Interviewer: What surface of the target does the binder cover?

Designer: A mostly helical face, with nonpolar side chains bordered by charged ones, and the C-terminal tail. The target is an ArnR1-like winged helix-turn-helix domain-containing protein from an unclassified Methanothrix, possibly just one domain of it. Every structure and binding verdict here comes from computation, not experiment.

Interviewer: The target sequence is: MSLKRDKLDIICEILQRCVDGATKTSIVYKVNLNFRTVNPYLDLLMARGFLEMVPGSVKFYKTSPKGMKLLDELRSINADLKEIAESELVP

The starting binder, a nanobody numbered sequentially along its chain, is: DVQLVESGGGVVQPGGSLRLSCVASGYTGFILYFGWYRQAPGKEREKVAHIGLLFPGEYADSAKGRFTISRDESKNTVYLQMNSLRPEDTAAYYCRAIRAKGGYDYWGQGTLVTVSS

Co-folded model of the target and the binder:
Amino acid sequence: MSLKRDKLDIICEILQRCVDGATKTSIVYKVNLNFRTVNPYLDLLMARGFLEMVPGSVKFYKTSPKGMKLLDELRSINADLKEIAESELVP
Amino acid sequence: DVQLVESGGGVVQPGGSLRLSCVASGYTGFILYFGWYRQAPGKEREKVAHIGLLFPGEYADSAKGRFTISRDESKNTVYLQMNSLRPEDTAAYYCRAIRAKGGYDYWGQGTLVTVSS
């Protein structure tokens, strides 16, 4: 597997896990990644308004309404077309 | 379903500037990727620049420092600001979009840019 080939899957999994809210540790565990790999995705998703960080004693991430719409659309990508879309998302 | 309409092409002198626009319509939701491509007579179509929903713009070497890609999510429009134009930039410029829903890609019909004195 290329280190970059599953970006759409990672994005979908993060958005799904955060639908009802999740800690970073829970996200890392459920996505089967590590903190270094997860952080760039969280930063990108938050910067674009797909994910929100809820204030509190622990960092708690929640998928925004905009993120829910993106999740639904990404899940519709046909498997044959996924490789093309993944290659254009760049690293 | 998705329609891409380019505009802003024309004739300009070397050193001049043009701004291309591509309006995407006929859909709801997100465009994962917009790209500008060009094809000069007798040459292969080549990527000029692209910009993603999540990732910043990237440029071909020939465009770096002179061209800027940007997108306006409220208007579903992507722009290519072309500065310091050269005769070798003469080409038909095409907009490409990859829709998040379904992952299908779409192409516009192109807009002509001519750089000559």

How do they meet?

Designer: The binder's CDR1 loop lays Phe30 against the target's Phe50, Leu70 and their neighbors. In CDR2, Leu53, Leu54 and Phe55 cover a largely nonpolar patch, while CDR3 runs past the target's Glu73 and Ser76. The target's Glu88 pairs with the binder's Tyr33, Lys47 and Arg96.

Interviewer: The first round combines Y33H, F55V, K101R and G102P. What happens?

Designer: The set is predicted to weaken binding greatly, and no reliable pose emerges. In the starting binder, Tyr33 hydrogen-bonds to the target's Glu88, Phe55 rests on Leu44 and Leu89, Lys101 lies against Glu73, and the Gly102 backbone bonds to Ser76. Proline could distort that backbone and valine offers less surface, but no swap can be blamed individually.

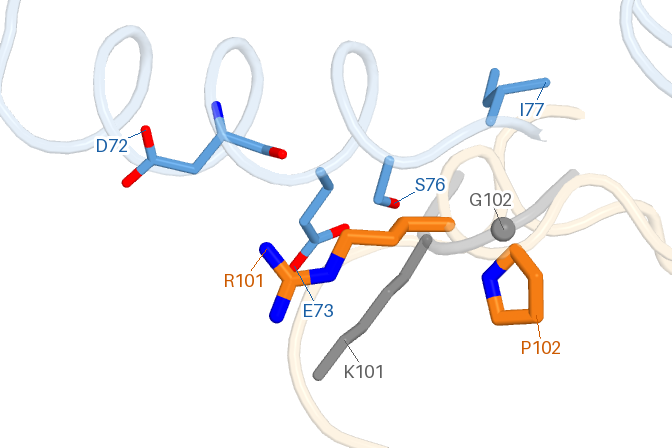
K101R and G102P are overlaid on the earlier pose near Asp72, Glu73, Ser76 and Ile77, with old side chains gray, new ones orange and target residues blue. Each close-up shows one of several predicted models, with close polar atoms joined by dashes; some don't hold up in repeat predictions, and the text doesn't count them.

Interviewer: What about D105S, in CDR3?

Designer: It is predicted to strengthen binding, and this becomes the best design so far. Neither aspartate nor serine touches the target consistently, so contacts don't explain the gain. Removing a negative charge might suit the target's acidic residues, but that is a guess.

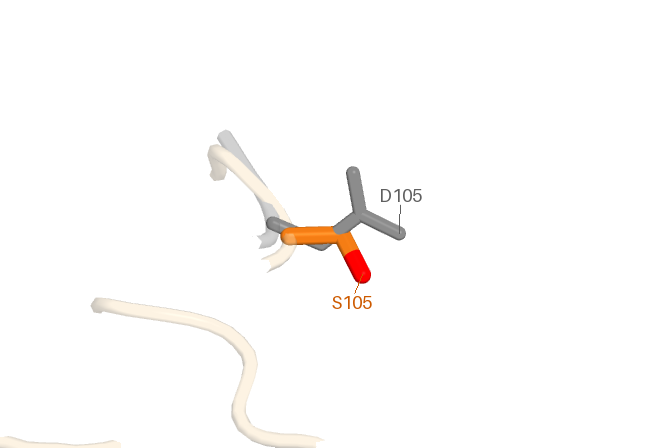
D105S is shown with no target residue close enough to draw.

Interviewer: With Ser105 in place, how do G29S, L54K, I98A and G103N fare together?

Designer: That variant is expected to be a much weaker binder, with no dependable pose. The binder's Leu54 sits among the target's Ile11, Leu45, Arg48 and Phe50, a plausibly poor home for lysine's charge. Alanine also shortens Ile98, which covers Ala85 and Glu88, while both glycines only graze the target. Any of these changes could contribute.

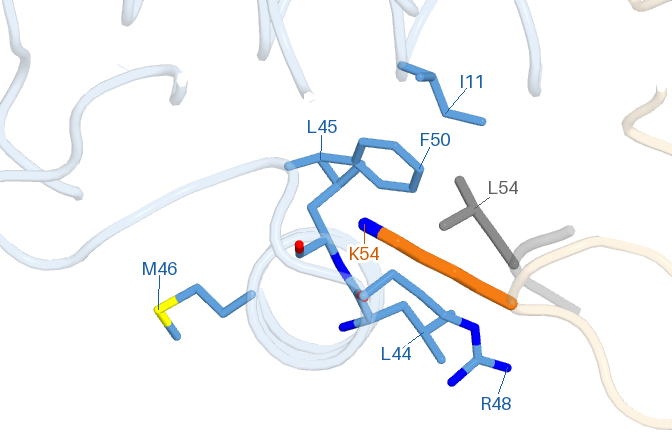
L54K is overlaid on the earlier pose near Ile11, Leu45, Arg48 and Phe50.

Interviewer: And G29A, F55G, G102D and Y104R?

Designer: Together they are predicted to weaken binding sharply, leaving no trustworthy pose. The binder gives up the Phe55 ring, now lying on the target's Lys7, Ile11 and Leu44, and the Tyr104 ring on Leu81. Lost nonpolar packing is a reasonable suspect, though Gly102, which bonds to Ser76, and Gly29 change too.

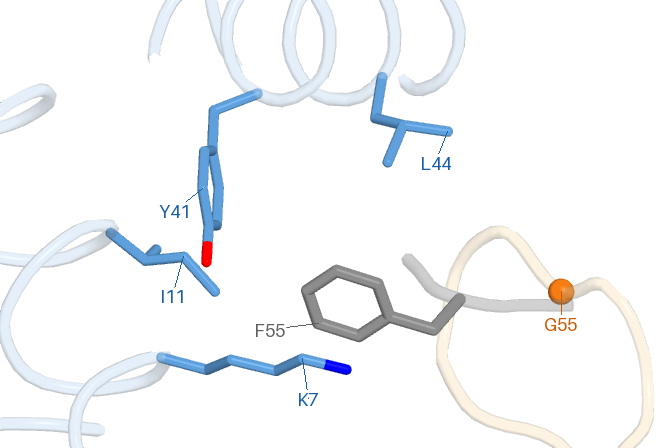
F55G is overlaid on the earlier pose beside Lys7, Ile11, Tyr41 and Leu44.

Interviewer: What does H50R do in CDR2?

Designer: It is predicted to leave binding about the same, so it isn't kept. Histidine only brushes the target's tail, whereas arginine hydrogen-bonds to the backbone of Ala85 and Glu86 and lies against Glu88 and Leu89. The binder's Lys47 also gains a bond to the Ser87 backbone, but Tyr33 lets go of Glu88 and Phe55 leaves Leu44. The gains and losses may cancel.

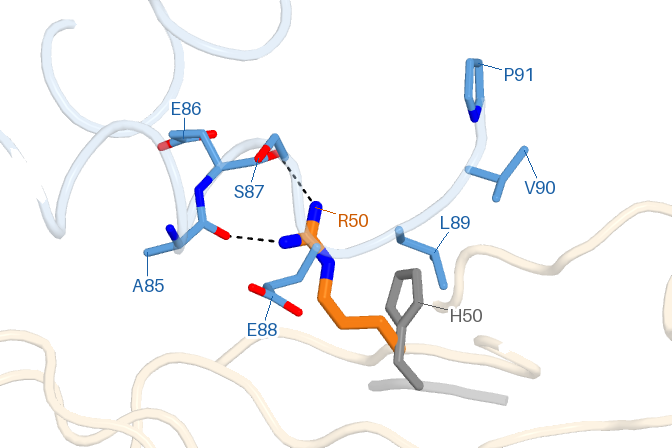
H50R is shown beside the target stretch from Ala85 to Pro91.

Interviewer: How about A100L, in CDR3?

Designer: The design is predicted to bind far worse. The binder's Ala100 lightly touches the target's Leu70, Glu73, Leu74, Ser76 and Ile77. Leucine does settle against Leu74, but the pose shifts: Tyr33 and Lys47 lose their polar links to Glu88, and Leu53 leaves Leu70. I infer that there is little room for a larger side chain.

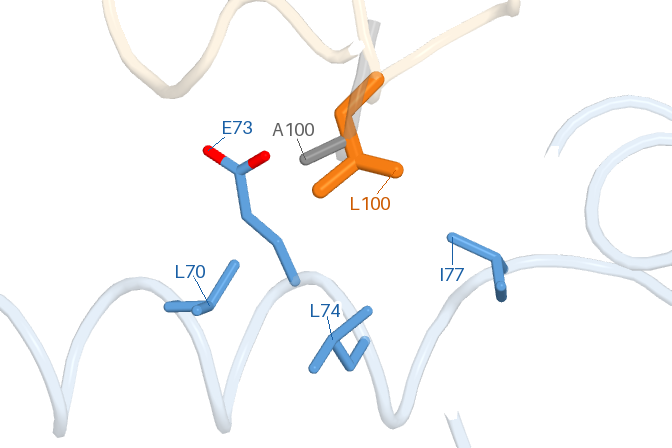
A100L is shown with Leu70, Glu73, Leu74 and Ile77.

Interviewer: What comes of R96D, also in CDR3?

Designer: It is predicted to weaken binding severely, and no credible pose remains. The binder's Arg96 forms a salt bridge with the target's Glu88. Aspartate removes that attraction and probably brings like charges together.

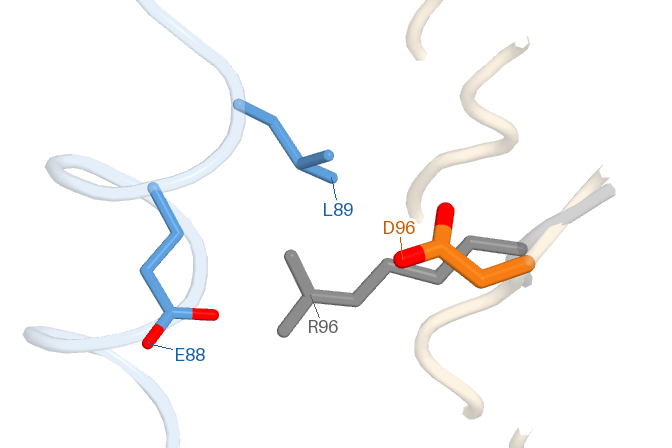
R96D is shown with Glu88 and Leu89.

Interviewer: And G103T, further along that loop?

Designer: This is expected to be a weaker binder. Gly103 skims the target's Ile77 and Leu81, while threonine makes no lasting contact. The binder's Gly102 loses its backbone bond to Ser76, and Ile98 comes off Ala85, suggesting that the loop relies on glycine's small size or flexibility.

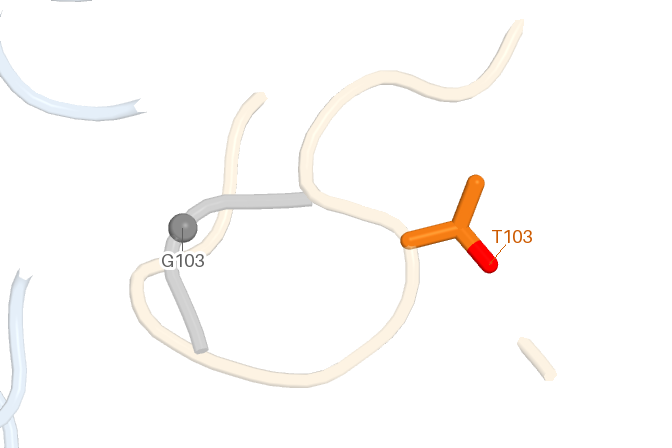
G103T is shown with the old binder overlaid on the new pose and no target residue near enough to draw.

Interviewer: What about G103K?

Designer: It is also predicted to bind worse. Lysine finds no steady partner. The binder's Tyr33 moves from the target's Glu88 to Leu89, and Glu58 leaves Pro91. New contacts, from Lys47 to the Glu88 backbone and from Ala100 to Ile77, apparently don't make up for replacing glycine.

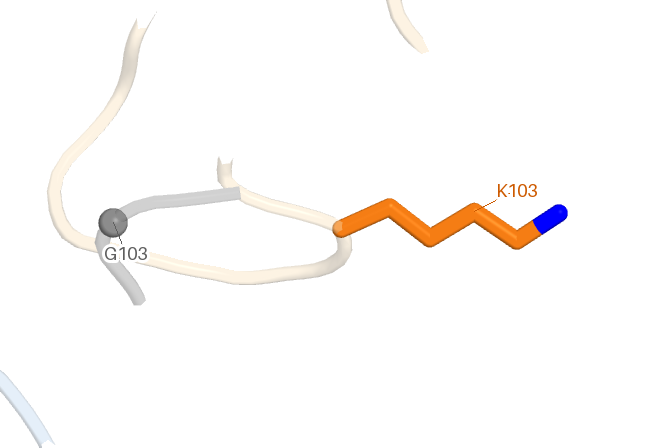
G103K appears with the old binder laid onto the new pose and no target residue in drawing range.

Interviewer: How does K101N, in CDR3, turn out?

Designer: The swap is predicted to weaken binding. Asparagine keeps lysine's contact with the target's Glu73 and adds a hydrogen bond to Ser76, but the binder's Leu54 loses Leu45 and Ile98 loses Glu88. A long, positive side chain may be worth more beside this acidic patch than the extra bond.

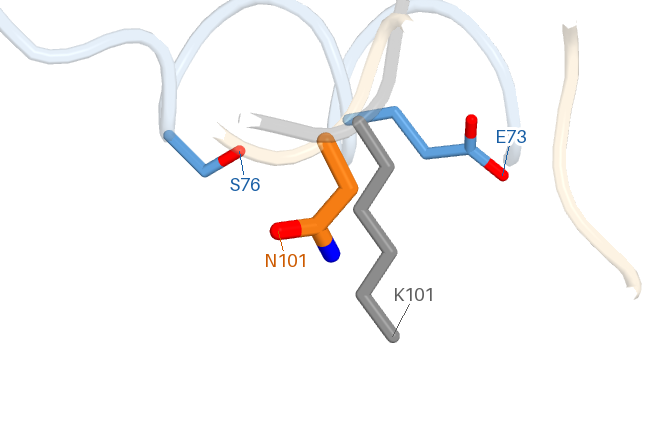
K101N is shown with Glu73 and Ser76.

Interviewer: And A100R?

Designer: That design is expected to be a far weaker binder, with no convincing pose. Arginine might in principle pair with the target's Glu73, but alanine already lies close to that helix. As with leucine, bulk is the likely problem.

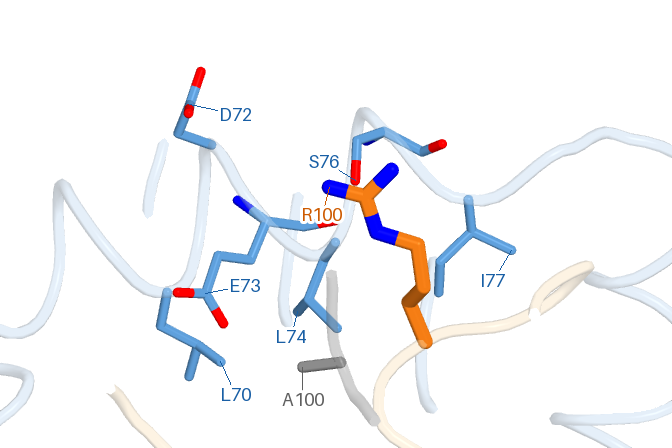
A100R is overlaid on the earlier pose near Leu70, Asp72, Glu73, Leu74, Ser76 and Ile77.

Interviewer: What happens with T28S, L32D, L53D and L54I?

Designer: The combination is predicted to bind much worse, and its placement is unresolved. The binder's Leu32 rests on the target's Leu74, and Leu53 on Phe50 and Leu70, so both aspartates would put charge against nonpolar surface. That seems costly, but it can't be separated from reshaping Leu54 or trimming Thr28, which just grazes Glu73.

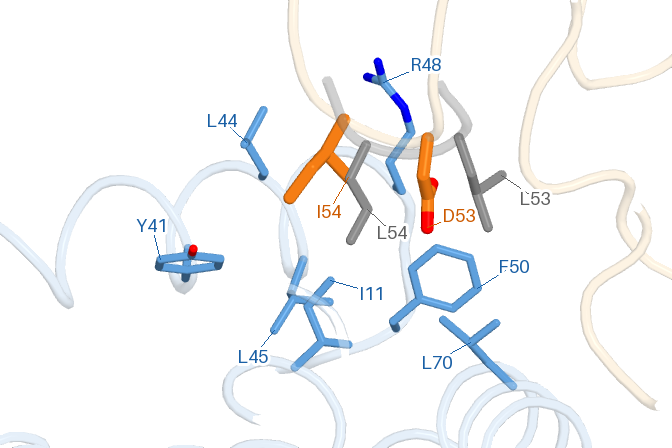
L54I and L53D are overlaid on the earlier pose near Ile11, Leu45, Arg48, Phe50 and Leu70.

Interviewer: What does G103V do?

Designer: It is predicted to weaken binding greatly. Valine holds no steady contact, the binder's Tyr33 trades the target's Glu88 for Leu89, and Lys47 loses its salt bridge. Polar, charged and nonpolar replacements all fall short of Gly103, which points to loop geometry as the cause.

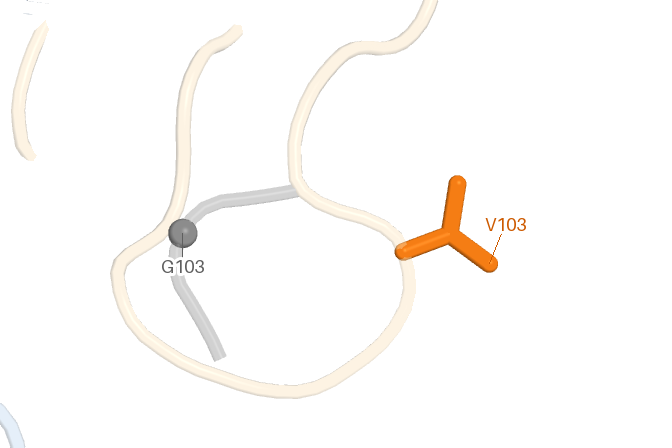
G103V is shown with the old binder superposed on the new pose and no target residue close enough to draw.

Interviewer: And the round with G29E, F30I, F55N and G102V?

Designer: The result is expected to be a much weaker binder, lacking a reliable pose. The binder loses the Phe30 ring, spread over the target's Phe50, Lys66, Lys69, Leu70 and Glu73, and the Phe55 ring. Glu29 would sit near both Lys69 and Glu73, and Val102 might disturb the backbone bond to Ser76. Their separate effects are unknown.

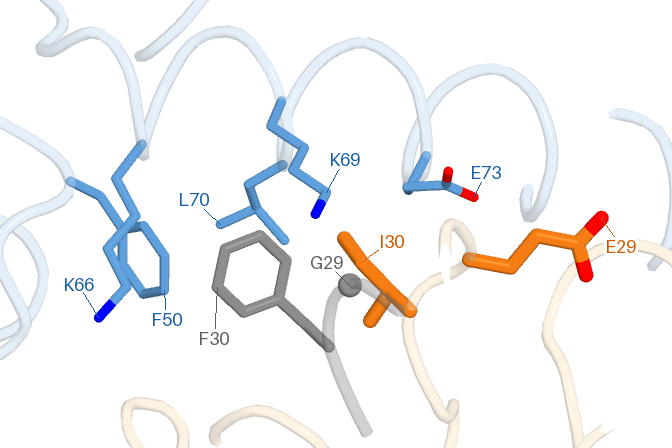
F30I and G29E are shown with Phe50, Lys66, Lys69, Leu70 and Glu73.

Interviewer: How does Y33F fare in CDR1?

Designer: It is predicted to bind better, making it the best design so far. Without the hydroxyl, the ring gives up its hydrogen bond to the target's Glu88 and rests on Leu89. The binder's Lys47 exchanges its salt bridge for a bond to the Glu88 backbone, His50 engages Leu89 through packing and a backbone bond, and Phe55 leaves Leu44. The tail seems to settle more favorably, so losing those original Glu88 links needn't be harmful in itself.

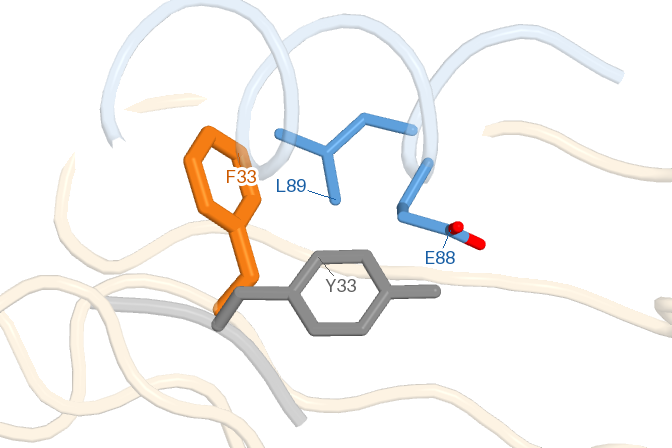
Y33F is shown with Glu88 and Leu89.

Interviewer: Building on that, what about H50R, L54F, F55Y and K101R?

Designer: Together they are predicted to strengthen binding, and all are kept. The binder's Phe54 loses leucine's contact with the target's Arg48, but adds Leu8, Leu70 and a backbone bond to Lys7. Tyr55 stays on Lys7 and Leu8, trades Ile11 for Ala85, and hydrogen-bonds to Asp6. Arg101 keeps Glu73 and gains a salt bridge to Asp72.

Arg50 bonds to the backbone of Ala85 instead of Leu89 and lies along Glu88 to Val90. The binder's Lys47 and Glu58 also engage Val90, while Phe33 leaves Leu89. Fuller packing and matched charges could explain the gain, but no swap earns individual credit, and H50R alone made little difference earlier.

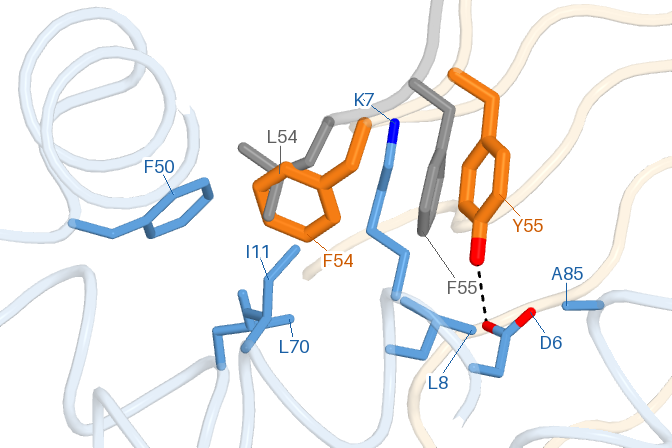
L54F and F55Y are shown with Asp6, Lys7, Leu8, Ile11, Phe50, Leu70 and Ala85.

Interviewer: Which design is best overall?

Designer: The one carrying Y33F, H50R, L54F, F55Y, K101R and D105S. It is predicted to bind far better than the start, and its modelled interface is confident. Its sequence is: DVQLVESGGGVVQPGGSLRLSCVASGYTGFILFFGWYRQAPGKEREKVARIGLFYPGEYADSAKGRFTISRDESKNTVYLQMNSLRPEDTAAYYCRAIRARGGYSYWGQGTLVTVSS

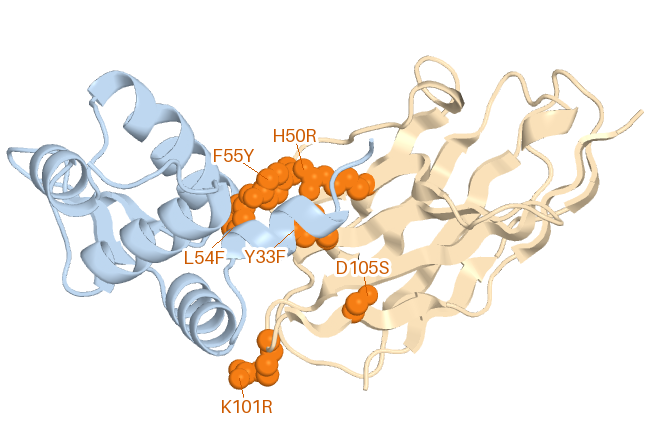
The final complex is shown with the target pale blue, the binder pale orange and the side chains that differ from the start as orange spheres.

Interviewer: So what does this target want from a binder?

Designer: The predictions favor nonpolar cover for its Leu8, Ile11, Leu44, Leu45, Phe50, Leu70 and Leu74, supplied by the binder's Phe30, Leu32, Leu53 and Phe54, with Tyr55 reaching Asp6 at the edge. They favor positive side chains facing its acids: Arg96 at Glu88 and Arg101 at Asp72. Along the target's tail, the binder's Lys47, Arg50 and Glu58 bond to the backbone and Tyr37 to Glu88. Phenylalanine is preferred to tyrosine at binder position 33, and serine to aspartate at 105.

The clearest things to avoid in the binder are an acid at 96, asparagine at 101, bulk at 100 and replacing Gly103. Evidence from combined swaps is less certain, but it argues for keeping Gly102, keeping rings at 30 and 55, and leaving charge out of 32, 53 and 54.